The target was Ner, a DNA-binding protein of the Mu-like prophage FluMu.

Target sequence: MTKQRTAKKTALKDWHRADIKAALEKAGWSLRRLAKHHGYSSPTTLTIPLMRPWPKGERIIASAIGRSPAEIWPSRYIEKYSDPIRIASEKALEQEAVCA

The starting design was an 83-residue minibinder: QLSEERRDEYRELFIDIFDEQGVSEKDAIEFFQEFSKEGGFPPEEASEEDIAALFERMARWFRRKGMTEYADEAEKEIRILKQ

Folding the sequences together gives this model.
């Protein structure tokens, strides 16, 4: 479905894999060098966070870029799977903001 | 067990993983098909144990394909992850 490309409000805020790799390169890293720096032997280990949540790997990559993991993957760190009460509270606050 | 969406996600993951190692998309898809038969990653987030298990399966597959250097690298990573 092409809807993924038009889901601009949530999915587009997560960085693309290419942008993450470019930011690493600008910071003087590659996935291979960063993995080696952190004691891993394969770039595959730090490729995982680009596709699947793995908080430790996310922290390693984000720190190398100079960002927090939530800046790079907001969808993973937004409380979308959190307590239903907390989700309802967020909805109430949004509607209280009046204009939407 | 795997939904169509999660299955597509894993396929793309293995293509990207193998691409970073310089392994062909064809080999990545072959590995993915075997990985899928054996369960794969859990649906939420990966742990170091899950990653080590992935490398165990990759090492076994690389050795079967005669890709000795890739298998050796995967086995080294398993030791690192299990410390």
């Amino acid at each position: 479905m092409t809807k993924q490309r038009t889901a601009k409000k949530t999915a587009l805020k997560d960085w693309h894999r290419a942008d993450i790799k470019a930011a690493l390169e600008k910071a003087g890293w590659s996935l291979r060098r960063l993995a080696k720096h952190h004691g891993y032997s394969s770039p595959t280990t730090l490729t995982i966070p680009l596709m699947r949540p793995w908080p430790k790997g996310e922290r390693i990559i984000a720190s190398a870029i100079g960002r927090s993991p939530a800046e790079i993957w907001p969808s993973r760190y937004i409380e979308k799977y959190s307590d239903p009460i907390r989700i309802a509270s967020e909805k109430a606050l949004e509607q209280e903001a009046v204009c939407a | 067990q795997l939904s169509e969406e999660r299955r597509d996600e894993y396929r793309e993951l293995f293509i990207d993983i193998f691409d970073e190692q310089g392994v062909s998309e064809k080999d990545a898809i072959e590995f993915f098909q075997e990985f899928s038969k054996e369960g794969g990653f859990p649906p939420e987030e990966a742990s170091e144990e899950d990653i080590a298990a992935l490398f165990e399966r990759m090492a076994r597959w690389f050795r079967r394909k005669g890709m000795t250097e890739y298998a050796d690298e995967a086995e080294k990573e398993i030791r690192i992850l299990k410390q």

The site centred on target residues Y40 to K56. It ran from a loop bearing S41 and S42, through a helical stretch with T44, T45, T47, I48 and M51, into the loop of R52, P53 and W54. The target's R17 and K21 added a positively charged patch. All structures and outcomes described here came from model predictions, and none was measured in an experiment.

At the start, binder helix 1 paired D16 and E20 with target R17 and K21, and the binder loop around A46 followed target R52 to P55. Helix 3 covered target T44, T45 and W54, while helix 4 met target Y40 to S42. Each mutant was made from the best design so far, called the baseline, and compared with it.

The first change was M58H, and its predicted effect was a looser hold on the target. Binder M58, in helix 3, had rested against target T44. With histidine there, the model could not place the binder with confidence. A rigid, polar ring may have fitted poorly where a flexible, nonpolar chain had been. The starting design stayed the baseline.

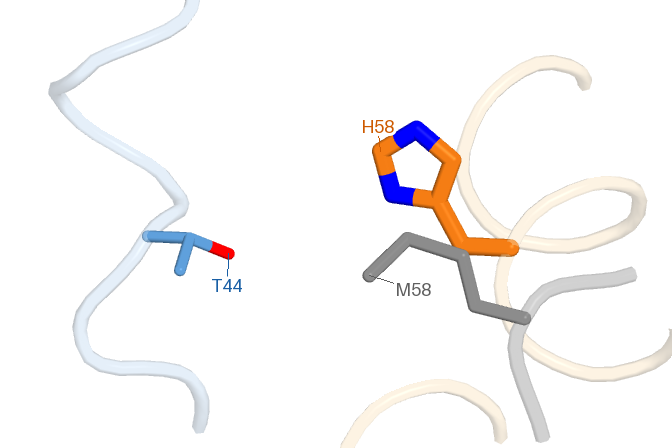
Binder change M58H beside target T44, with the old side chain in gray, the new one in orange and the target in blue. These views use one predicted model apiece and draw its polar contacts as dashes; only those that persist from model to model count as bonds in the text.

The model indicated that E9Q+E20D+E45K greatly weakened the interface. Binder E9 had made no lasting target contact, but E20 had formed a salt bridge with target K21, and E45 had lain against target P53 and P55. No reliable pose emerged. A shorter acid at 20 might have struggled to reach the lysine, and a positive charge at 45 might have been unwelcome on this basic target, but the changes could not be judged separately. None was kept.

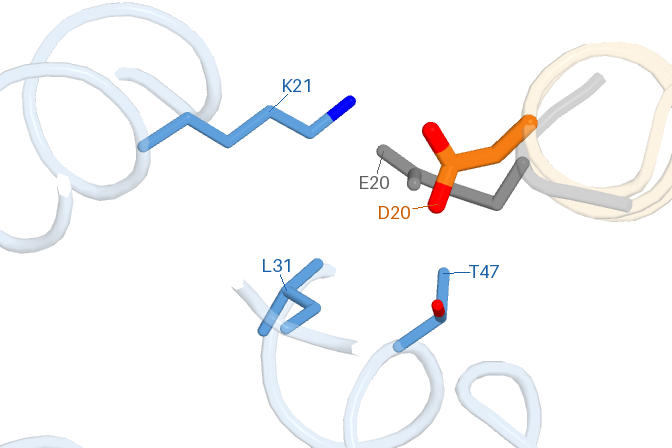
Binder change E20D, laid onto the earlier design's pose, with target K21, L31 and T47.

Set against E20K+F55L+E73D, the baseline was predicted to be by far the better binder, and it stayed. The mutant's placement was uncertain, so only the old contacts offered clues. E20K put a positive charge where the binder had paired with target K21, which suggested repulsion. F55L removed a ring that had covered target S42, T44 and T45, and E73D shortened a helix 4 residue lying against target S41 and S42. Any of these could have contributed.

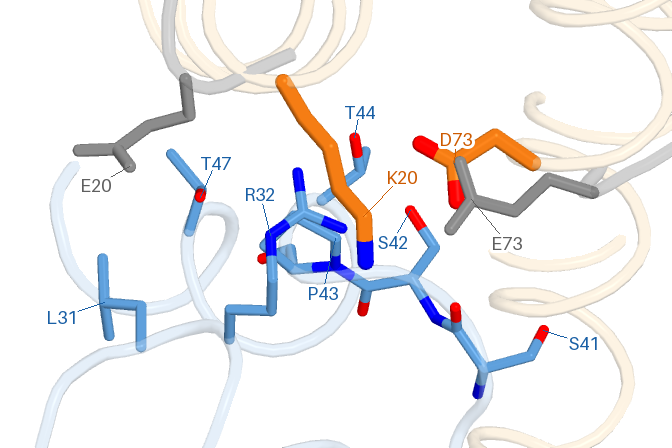
Binder changes E20K and E73D, laid onto the earlier design's pose, with target residues including L31, R32, S41 and S42.

E44V+M58A+I80Q appeared to impair predicted binding severely and was dropped. Binder E44 had only grazed target R52 and P53, whereas M58 had packed against target T44, and I80 against target Y40 and S41. The model found no convincing arrangement for the mutant. Lost nonpolar packing at 58 and 80 was a plausible cause, since alanine is much smaller than methionine and glutamine more polar than isoleucine.

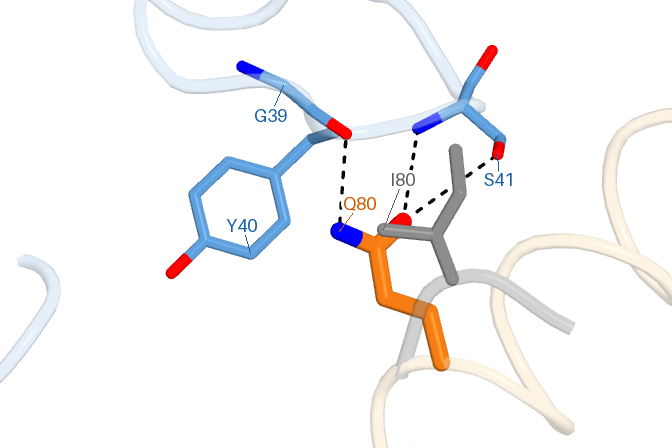
Binder change I80Q with target G39, Y40 and S41.

The next change was D16E, and the computed hold on the target was neither tighter nor looser. Binder D16 had formed a salt bridge with target R17. The longer glutamate kept it, lay along R17 and also reached target K21, while binder E12 gained a bridge to R17. Either acid seemed to serve here, perhaps because extra salt bridges add little where water competes for the charges. The baseline kept D16.

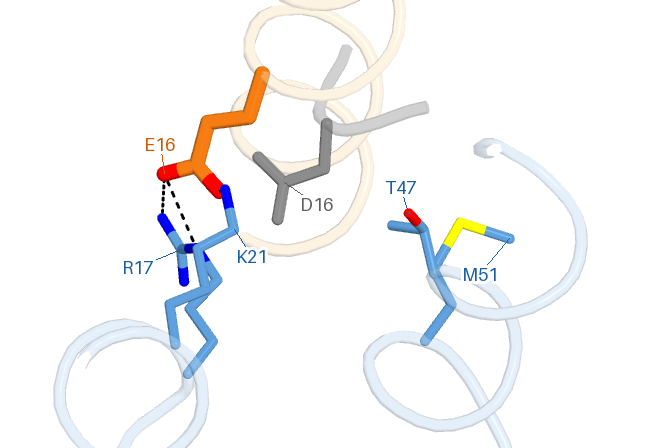
Binder change D16E with target R17, K21, T47 and M51.

According to the model, D16N+F55D+L81I weakened the interface, and no trustworthy pose was found. D16N removed the charge that had paired with target R17. F55D placed a small acid where a ring had covered target S42, T44 and T45, and burying that charge may have been costly. Binder L81 had only brushed target Y40. The loss could not be assigned to one change, and the baseline stood.

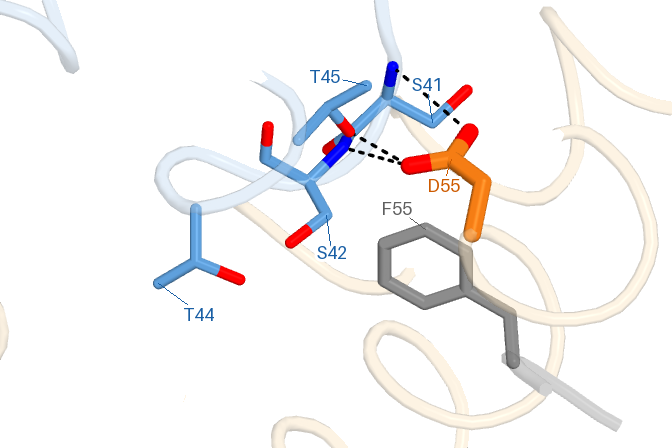
Binder change F55D with target S41, S42, T44 and T45.

With L54F, the mutant was predicted to outperform the baseline as a binder. Binder L54, in helix 3, had scarcely reached target I48, and the phenylalanine packed against it. Elsewhere, binder F41 gained contact with target M51, and binder E12 formed a salt bridge with target R17. The larger ring probably filled spare room beside a nonpolar part of the site. L54F was carried forward into the new baseline.

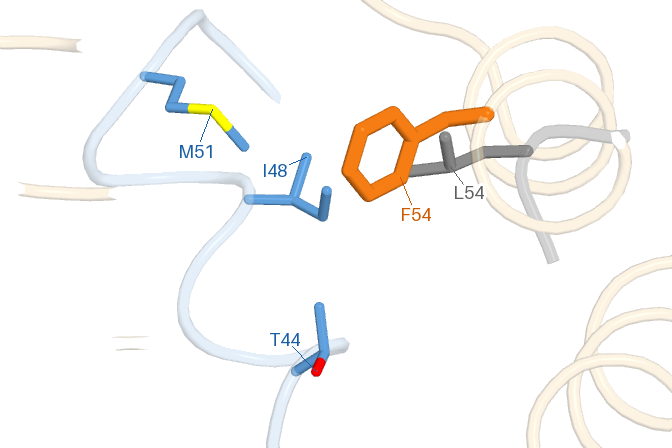
Binder change L54F with target T44, I48 and M51.

In the model, I17T+E44S+E73Y appeared to impair binding greatly, leaving the pose unresolved. Binder I17 had sat against target T44 and T47, and threonine offered less nonpolar surface for that role. Binder E73 had fitted against target S41 and S42, where a tyrosine might have been too bulky. Binder E44 had been marginal to the interface. These explanations remained guesses, and the mutant was set aside.

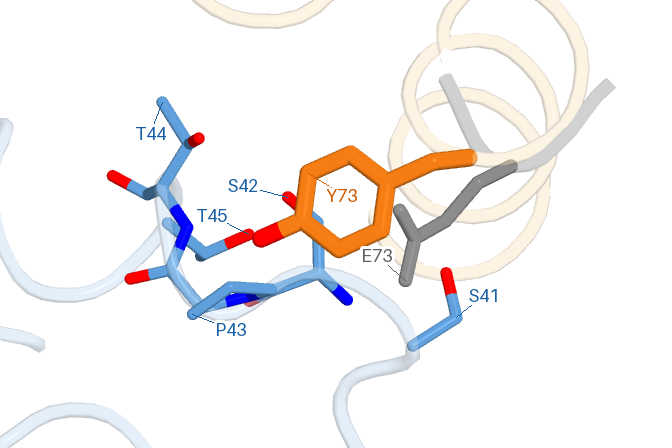
Binder change E73Y, laid onto the earlier design's pose, with target S41 through T45.

The changes L13F+E44D+F54H gave a far looser predicted hold, with no dependable pose. Binder L13 had nestled against target R17, L50 and M51, where phenylalanine may have caused crowding. F54H set a more polar ring where the binder had met target I48, plausibly undoing the earlier gain. E44D shortened a residue that hardly touched the target. The L54F design remained the baseline.

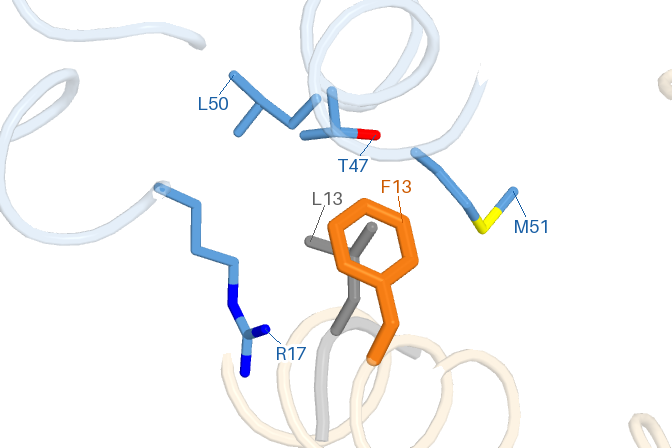
Binder change L13F with target R17, T47, L50 and M51.

The model indicated that E44Q+E45D+A46V strengthened the interface. In this binder loop, Q44 made a backbone hydrogen bond to target R52, which E44 had only grazed. D45 kept contact with target P55 but lost P53. V46 preserved alanine's packing on target R52 and its backbone-to-backbone hydrogen bond with P53, and it also reached target W54.

Farther away, binder E48 gained a hydrogen bond to target Y40, while binder M58 lost contact with target T44. Valine's added bulk against the tryptophan was a reasonable explanation for the gain, although A46V was never tested alone. All three changes entered the baseline.

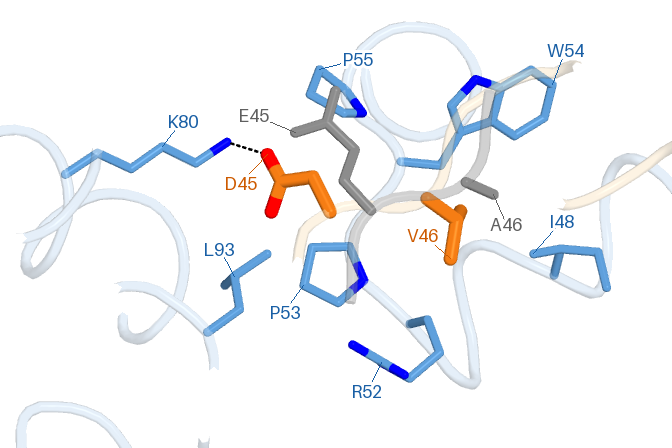
Binder changes A46V and E45D with target residues including R52, P53, W54 and P55.

Compared with D45E+E48D+E77T, the baseline was expected to remain the better binder. Binder E45 regained target P53 and formed a salt bridge with target K80. Binder D48 kept the bridge to target K56, but lost the hydrogen bond to Y40 and exchanged packing on W54 for a hydrogen bond. In helix 4, T77 still bonded to the backbone of target S41 and S42, but lacked glutamate's hydrogen bonds to the S41 and T45 side chains. Shorter reach at 48 and 77 may have outweighed any benefit at 45. The mutant was not kept.

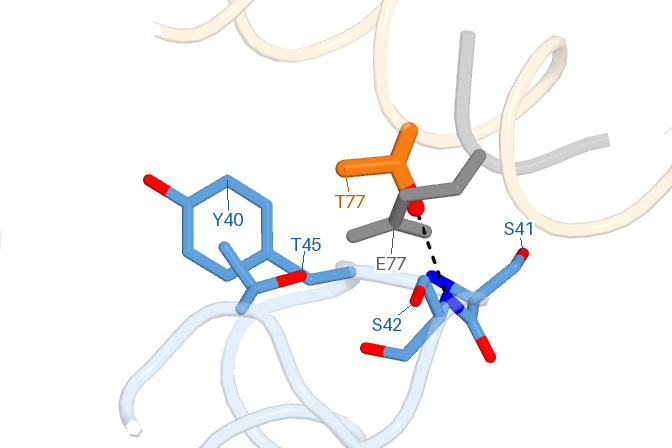
Binder change E77T with target Y40, S41, S42 and T45.

The change M58N loosened the computed hold and was discarded. Neither the methionine in this baseline nor the asparagine touched the target consistently. Nearby contacts shifted: binder E48 and L81 lost their contacts with target Y40, while binder E73 and E77 gained backbone hydrogen bonds to target S41. The contacts did not clearly explain the result. Taken with M58H, it suggested that methionine helped support the binder's own packing.

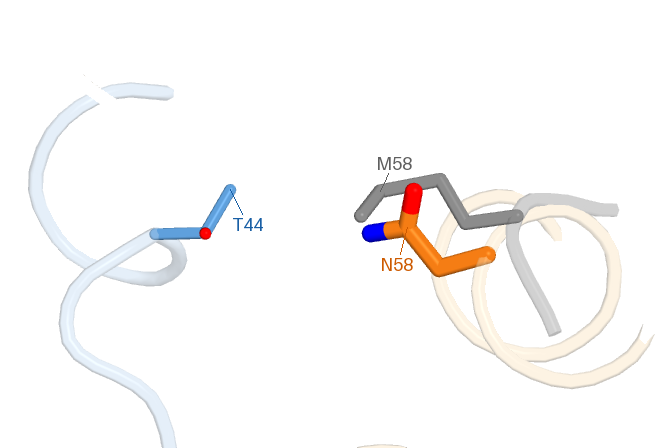
Binder change M58N with target T44.

According to the model, L2F left the interface about as strong as before. Binder position 2, at the start of helix 1, made no steady contact with the target as either leucine or phenylalanine. The ring presumably had nothing to engage, and the baseline kept L2.

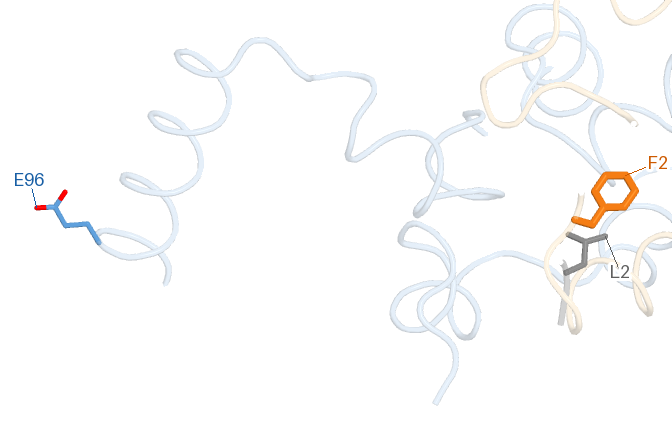
Binder change L2F with target E96.

Against E48D alone, the baseline was predicted to be the better binder. As before, the aspartate held the salt bridge with target K56, lost the hydrogen bond to target Y40, and hydrogen-bonded to target W54 instead of packing against it. Charge alone therefore seemed insufficient, and glutamate's extra methylene probably let it lie along the tryptophan while reaching the lysine. Binder E48 was retained.

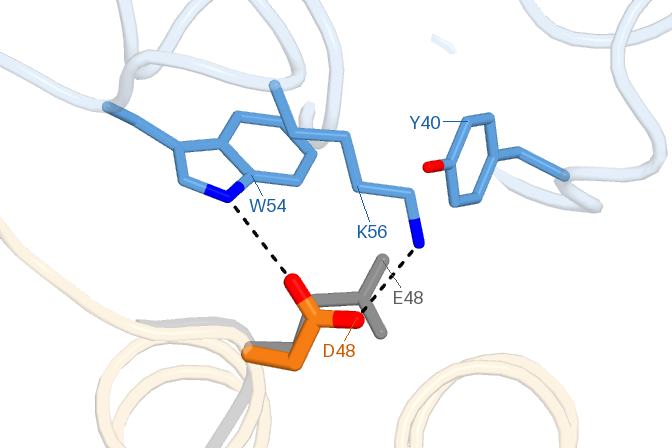
Binder change E48D with target Y40, W54 and K56.

Q44E+D45E+F55H appeared to improve predicted binding. The first two changes restored the starting residues, so binder E44 gave up the backbone hydrogen bond to target R52, and E45 again touched both target P53 and P55. Binder H55 covered target S42, T44 and T45 as phenylalanine had, and added a hydrogen bond to S42.

Binder E20 and Q21 also recovered their links to target K21 and S42, though binder E48 lost its bond to target Y40. A polar ring plausibly suited this hydroxyl-rich patch, but its effect was not separated from the two reversions. The mutant became the baseline.

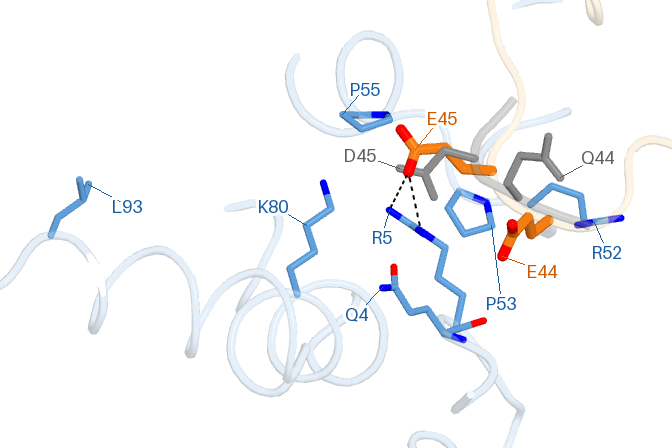
Binder changes D45E and Q44E with target residues including R52, P53, P55 and K80.

The change I51V appeared, in the model, to impair binding severely. Binder I51, in helix 3, had packed against target T45, I48 and W54. Valine, smaller by one carbon, kept I48 and W54 but no longer reached T45. Among other shifts, binder Q21 lost its hydrogen bond to target S42, and binder H55 gained one to target T44. A gap in the middle of the interface may have been responsible, though the drop was large for so modest a loss of contact. I51 stayed.

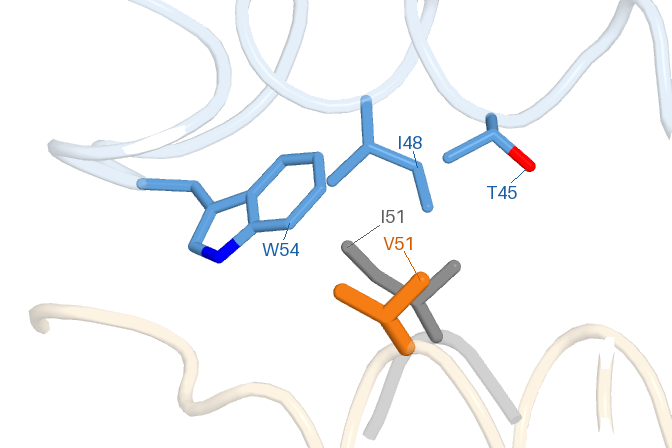
Binder change I51V with target T45, I48 and W54.

The best design overall was the baseline reached with Q44E+D45E+F55H, which differed from the start by A46V+L54F+F55H. It was predicted to bind far better than the starting design, and its interface was modelled with confidence.

Final sequence: QLSEERRDEYRELFIDIFDEQGVSEKDAIEFFQEFSKEGGFPPEEVSEEDIAAFHERMARWFRRKGMTEYADEAEKEIRILKQ

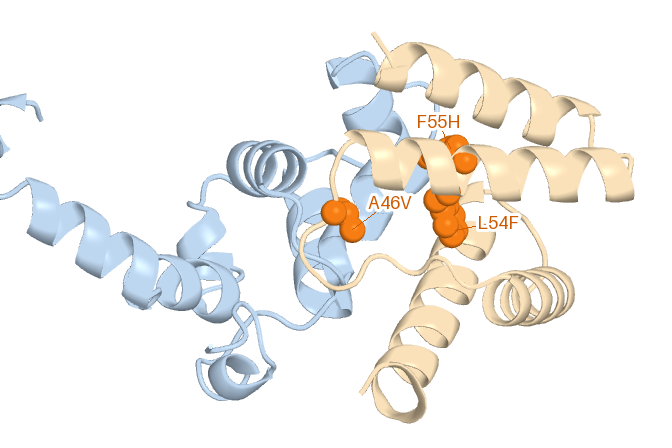
The whole final complex, with the target in pale blue, the binder in pale orange and the side chains that differ from the start as orange spheres.

For this target, the predictions favored a closely fitted centre on binder helix 3. That meant isoleucine at 51 against target T45, I48 and W54, phenylalanine at 54, and methionine at 58. Binder F54 first met target I48, and in the final design both it and M58 lay against target T44. At binder position 55 they favored a ring, with histidine able to hydrogen-bond to target S42. The best loop carried valine at 46, packed on target R52 and W54 with its backbone bonded to P53.

Around that centre, the favored designs kept acids facing the target's basic residues: binder E12, D16 (or glutamate) and E20 toward target R17 and K21, and a full-length glutamate at 48 toward target W54 and K56. They also retained nonpolar binder L13, I17 and I80, along with the hydrogen bonds from binder Q21 and E77 to the target's serines and threonines, although none of these was tested alone.

The clearest things to avoid, by prediction, were shortening binder residues 48 or 51 and putting a polar residue at 58. Mutants that placed lysine at 20 or 45 also fared much worse, though always alongside other changes. Additional contacts did not by themselves bring better predicted binding, so the predictions favored filling spare room while preserving side-chain reach and complementary charge.